The target is a histidine kinase from Pseudomonadota, possibly a single domain of it: MRSAPPQILYIEDNPVNQLVVEELVAQRPHLQLSCSPDGASGLEAARRQHPQLILLDMQLPDMDGYEVMRLLQADALTAGIPCIALSANAMPEDIRRALAAGFAAYWTKPIDFKAFLAGLDERFPADA

The starting antibody Fv, numbered sequentially along each chain, is: VH: QVQLVQSGAEVKKPGASVKVSCKAFGYISDWLLIHWVRQAPGQGLEWVGWILLQLGLINYAQKFQGRVTMTRDTSISTAYMELSRLRSDDTAVYYCARLDLEYFSLEIWGQGTMVTVSS VL: DIQMTQSPSSVSASVGDRVTIACRASESVRTYLNWYQQRPGKAPQLLIYATSNLQSGVPSRFSGSGSGTDFTLTINSLQPEDFATYYCQQGHDPSTTFGGGTKLEIK

The predicted pose of the binder on its target:
């Protein structure tokens, strides 16, 4: 028997993006999603929920995504959680910087729905 | 560059319905989020609702709940807005506009569709 | 819904004047505040997005500022083509809303 369904934490301040990602993840009923509206609340939620994946908008109202990543890695409760950067910046240098900072992947915005679901399927296959 | 082209002007009687189309042309990503905004003669802009075509997600302004229906045909990149039980104060130009997903602004607007409701 | 209050509702000004238009939100919209210009008989056109960013092709005499609940559109050195109605719009809430508009008339 498998343990509880994989938990994904989405740190995003815009409610429209939250609604879209909630709908996308709902197409995978074996996954659970929660949203946090800023970096501070996201850090708190990561400590409380122990998610298996964090989707992090790199532009947040209270701090940038690199500061969130630094704080996640500095806390033993959250340091091992894989974190995917979401950003409108698509230059190769931006991607390399994020990967060098320890992000597990870099996904561009606007979200490509097929690629998003494929990325989740790769990490969390339904037939496990 | 995306362009939005709307259906032509409509004249309706009170109690009827109207369905306005908004077709997107050009390079279109998976995200086509279309707002509908109306403007009565001499008045300001009034938000009616939006639809995200690819997922069929809908959000209506409270004022229009129960009278407006937004649909789409993704195969032709077209959004539709239907307004039922028309009244004379529904006389307006109806615009569609595409939401920019980075900054949540209405960057691209259709030309508008005049809907006239008169007896 | 977040209510957007624009002031003034109209303004008369001369070519070369500096004009300031205010927009107040009933609750914080952070920086998700946009400005539109509408000329008579035309669709609105995006002027400023995310508080202070000029849309491509918009002259530098236009500027925006503010945050949270209080926002300002400024037109420096008013030109004849700036005669139009201006609207603010919040993009923070999924149920977006517009200000009531400010009609700019040239004396």

All structures and binding effects described here are computed, and experiments might show something different.

The first design, light-chain Y32W, is predicted to diminish binding. In the parent, this CDR-L1 tyrosine forms a hydrogen bond with D13 in a target loop, whereas the tryptophan cannot be placed with confidence. With its position uncertain, the contacts do not establish why the design is weaker. The starting sequence remains the parent.

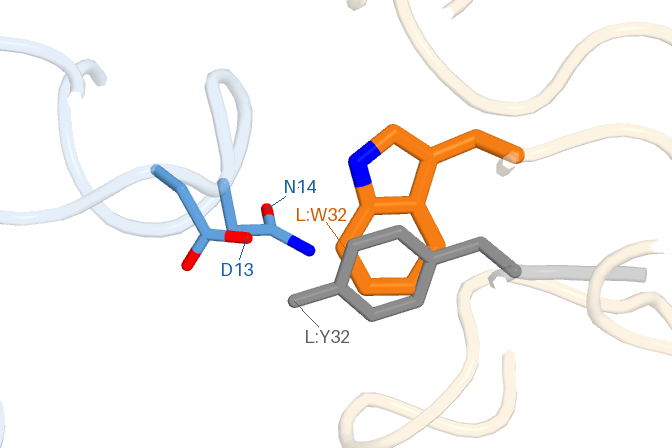
Light-chain Y32W is shown beside target D13 and N14, with the old side chain in gray, the new one in orange and target residues in blue. The close-ups each come from a single predicted structure, whose polar contacts are dashed; a bond that most other predictions lack is treated as absent in the text.

Heavy-chain D30S, in CDR-H1, is predicted to be neutral. The aspartate lies against target F113 and hydrogen-bonds to its backbone, but it also sits near the negative charge of target D112. Serine gives up these interactions and touches target P110 instead. Relief from charge repulsion may roughly offset the lost contacts, and the substitution is not kept.

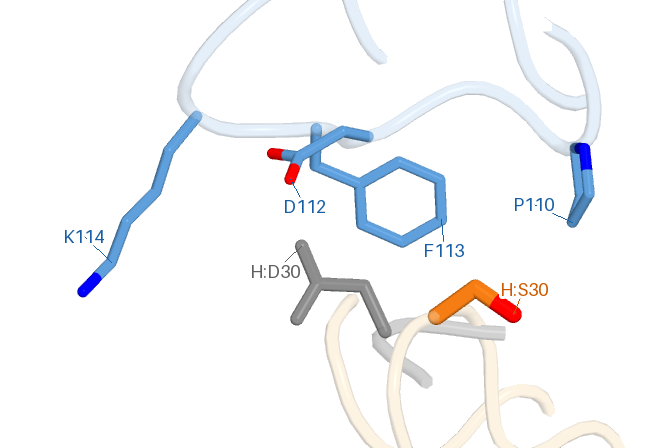
Heavy-chain D30S is shown with target P110, D112, F113 and K114.

With light-chain P94T, the modelled interaction gets stronger. Both proline and threonine at this CDR-L3 position rest against the helical target residues P15, V16 and L19. The difference appears elsewhere, as heavy-chain W50 comes into contact with target L19. Removing the proline ring may let the loop and its neighbours settle more closely around the helix. This design becomes the parent.

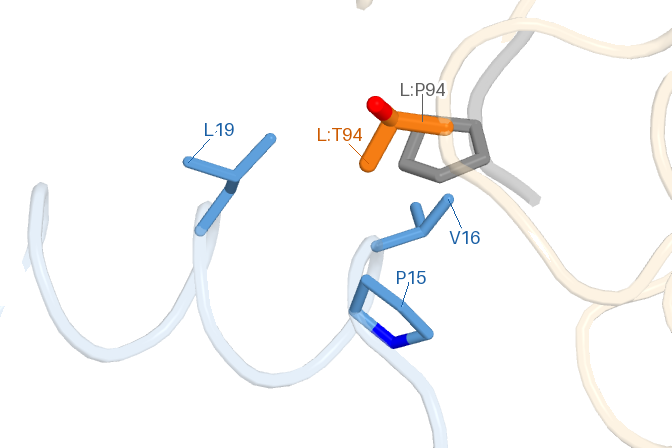
Light-chain P94T is shown with target P15, V16 and L19.

Heavy-chain F104W leaves predicted binding essentially unchanged. In the parent, this CDR-H3 phenylalanine meets target N14, V16 and N17, and tryptophan meets the same residues. The larger ring finds no new partner, which suggests that extra aromatic surface offers little at this partly polar patch. The parent is retained.

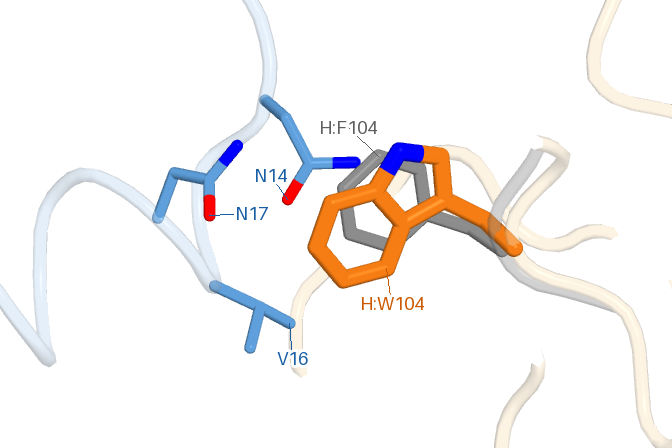
Heavy-chain F104W is shown with target N14, V16 and N17.

At the same position, heavy-chain F104N is predicted to boost binding. Asparagine trades the ring's packing for a hydrogen bond to target N14, and the backbone of heavy-chain L101 also gains a hydrogen bond to that residue. Light-chain T94, meanwhile, loses contact with target V16. A small amide plausibly suits the target asparagine better than either aromatic ring, pairing with it while leaving room for the CDR-H3 backbone to approach. The substitution is carried forward.

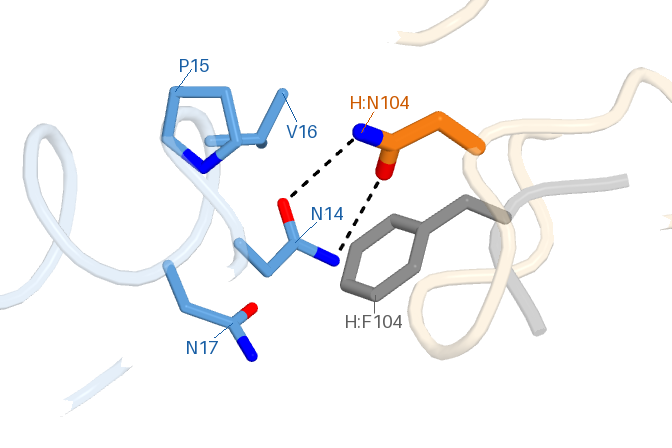
Heavy-chain F104N is shown with target N14, P15, V16 and N17.

Heavy-chain L55H, in CDR-H2, is predicted to be strongly deleterious. The leucine nestles against target E23, L24 and F113, and histidine replaces those contacts with a hydrogen bond to target Q27. The neighbouring heavy-chain Q54 also parts from target F113, although light-chain T94 regains target V16. The new polar bond appears to be poor compensation for the nonpolar packing on this helical surface, and leucine is kept.

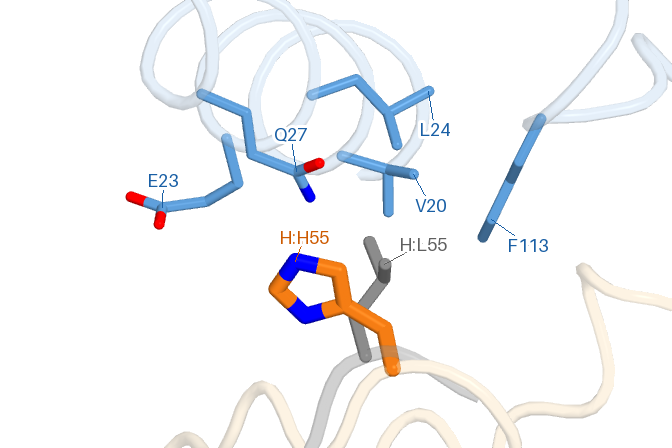
Heavy-chain L55H is shown with target V20, E23, L24, Q27 and F113.

The modelled interaction gets much weaker with heavy-chain L57G. This CDR-H2 leucine covers L19, V20 and E23 along one face of a target helix, while glycine offers only a backbone hydrogen bond to E23. Elsewhere, heavy-chain L99 and light-chain T94 reach target V16, and light-chain Y32 reaches target N14. These gains apparently cannot make up for uncovering the helix, and glycine may also loosen the loop. The parent is unchanged.

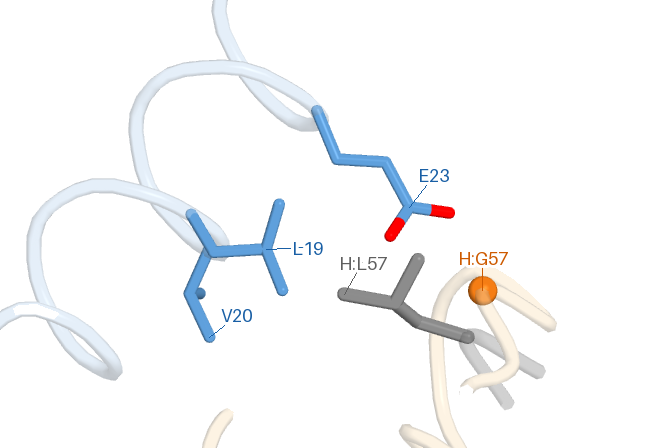
Heavy-chain L57G is shown with target L19, V20 and E23.

Light-chain Y32L is predicted to have no appreciable effect on binding. The tyrosine's hydrogen bond to target D13 disappears, and leucine makes no persistent contact with the target in its place. That bond therefore seems to contribute little in this parent, perhaps because water can satisfy the aspartate about as well. The substitution is not adopted.

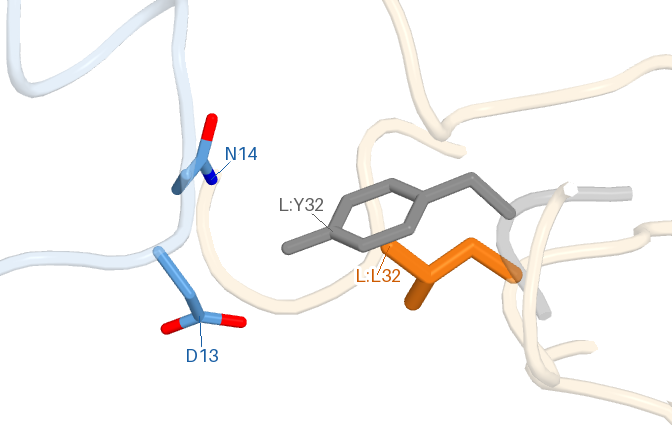
Light-chain Y32L is shown with target D13 and N14.

Heavy-chain W31I is predicted to diminish binding sharply. The CDR-H1 tryptophan spans target N17, V20, P110, I111 and F113 and hydrogen-bonds to the backbone of I111, whereas isoleucine reaches only F113. The disruption spreads: heavy-chain D30 and L52 lose their packing against target F113, and D30 also loses its hydrogen bond there. New contacts from heavy-chain L101 to target V16, and from light-chain Y32 to target D13 and N14, do not rescue the design. Isoleucine probably fails because it has neither the indole's breadth nor its hydrogen-bond donor, and tryptophan stays.

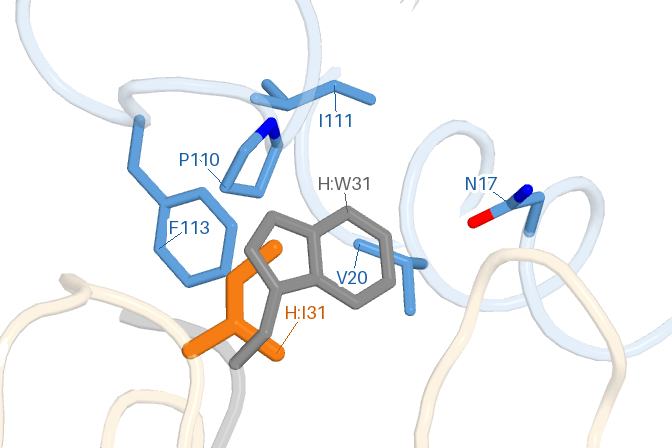
Heavy-chain W31I is shown with target N17, V20, P110, I111 and F113.

One residue away, heavy-chain D30W makes the modelled interaction far weaker. Tryptophan removes the like charge near target D112, but it forfeits the hydrogen bond to the target F113 backbone and only grazes I111, D112 and F113. Because serine loses the same bond without a predicted penalty in an earlier parent, the likelier problem is a bulky ring that cannot seat itself here. Aspartate is retained.

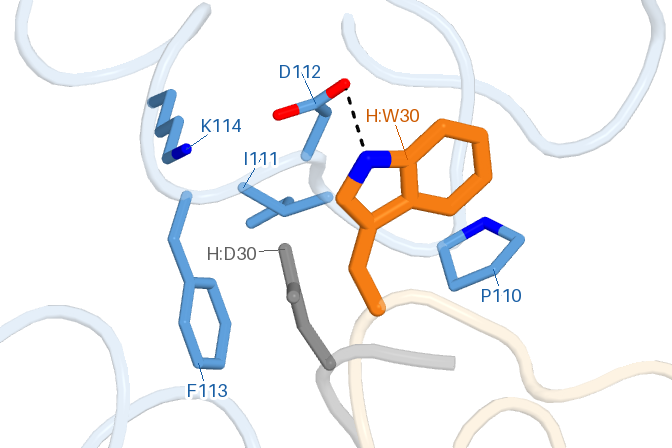
Heavy-chain D30W is shown with target P110, I111, D112, F113 and K114.

Light-chain Y32W, now made in a parent carrying light-chain P94T and heavy-chain F104N, is predicted to be beneficial. The hydrogen bond to target D13 gives way to packing of the indole against target N14. The same substitution is deleterious in the model of the starting Fv, so its effect depends on its surroundings. The smaller residue at heavy-chain position 104 may leave space beside target N14, but no design separates this from an effect of light-chain P94T. This design becomes the parent.

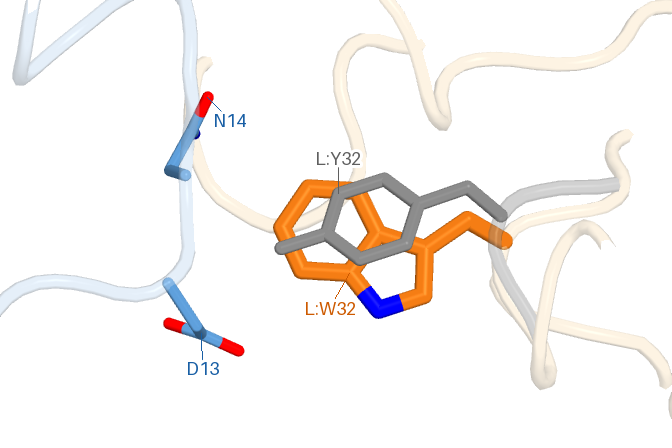
Light-chain Y32W is shown with target D13 and N14.

Heavy-chain L33I, in CDR-H1, is predicted to boost binding. Leucine only brushes target V16, and isoleucine makes similarly faint contact with V16 and V20. Elsewhere, light-chain W32 extends its packing to target D13. Moving the side-chain branch closer to the backbone may subtly adjust how the loops sit, although such small contact changes do not clearly explain the gain. The substitution is kept.

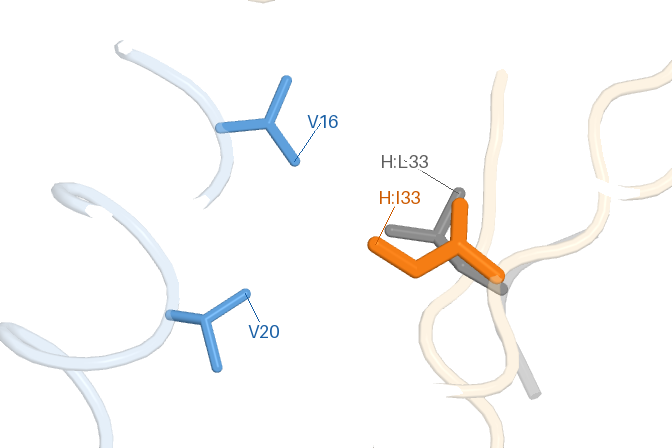
Heavy-chain L33I is shown with target V16 and V20.

With heavy-chain W31L, the modelled interaction gets weaker. In this parent, the tryptophan contacts target N17, V20 and F113 and bonds to the I111 backbone, and leucine preserves only the F113 contact. Heavy-chain D30 also loses its hydrogen bond to target F113 and heavy-chain L57 separates from target V20, while light-chain T94 picks up target V16. As with isoleucine, a smaller aliphatic side chain seems unable to bridge the target's helix and loop. The design is set aside.

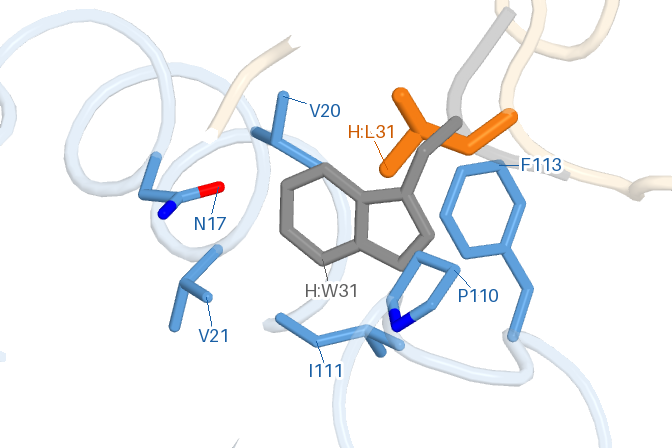
Heavy-chain W31L is shown with target N17, V20, V21, P110, I111 and F113.

Heavy-chain L57D is predicted to be deleterious. Aspartate loses the leucine's contacts with target L19 and V20 and remains against target E23, bringing negative charges together. Light-chain W32 also loses contact with target D13, while light-chain T94 gains target V16. Repulsion may contribute, but what aspartate shares with glycine is the loss of hydrophobic cover on the helix, making that the likely common cause. The parent keeps its leucine.

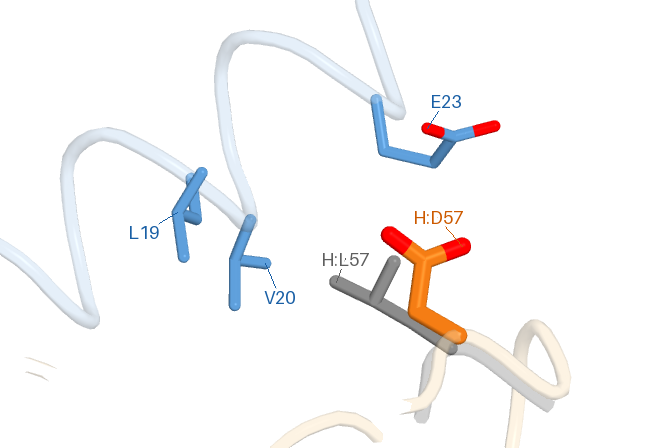
Heavy-chain L57D is shown with target L19, V20 and E23.

The best design in the series combines heavy-chain L33I and F104N with light-chain Y32W and P94T. It is predicted to bind much more strongly than the starting Fv, and its interface is modelled with confidence.

Its sequence is: VH: QVQLVQSGAEVKKPGASVKVSCKAFGYISDWLIIHWVRQAPGQGLEWVGWILLQLGLINYAQKFQGRVTMTRDTSISTAYMELSRLRSDDTAVYYCARLDLEYNSLEIWGQGTMVTVSS VL: DIQMTQSPSSVSASVGDRVTIACRASESVRTWLNWYQQRPGKAPQLLIYATSNLQSGVPSRFSGSGSGTDFTLTINSLQPEDFATYYCQQGHDTSTTFGGGTKLEIK

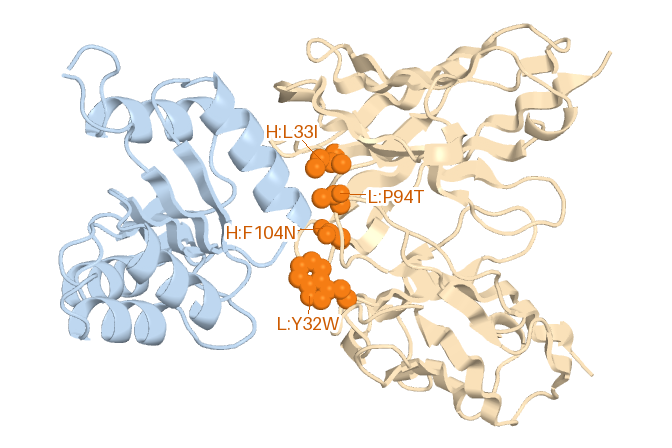
The whole final complex is shown with the target in pale blue, the binder in pale orange and the side chains that differ from the start as orange spheres.

Against this target, the predictions favor a binder that covers the hydrophobic surface formed by target L19, V20, L24 and F113. Heavy-chain position 31 is best served by tryptophan, which pairs broad packing with a hydrogen bond to the target I111 backbone. Leucine is preferred at heavy-chain positions 55 and 57, with heavy-chain W50, L52 and Q54 adding contacts that no substitution tests directly. Threonine is favored over proline at light-chain position 94, and isoleucine over leucine at heavy-chain position 33, possibly through effects on neighbouring residues.

At the polar target loop containing D13 and N14, the predictions favor a hydrogen-bonding asparagine at heavy-chain position 104 over an aromatic ring. With that asparagine and light-chain T94 in place, they also favor tryptophan at light-chain position 32, near the salt bridge from light-chain R30 to target D13. Heavy-chain position 30 accepts a small polar residue, either aspartate or serine. The heavy-chain changes to avoid, according to the models, are a bulky ring at 30, a smaller aliphatic residue at 31, histidine at 55, and glycine or a negative charge at 57.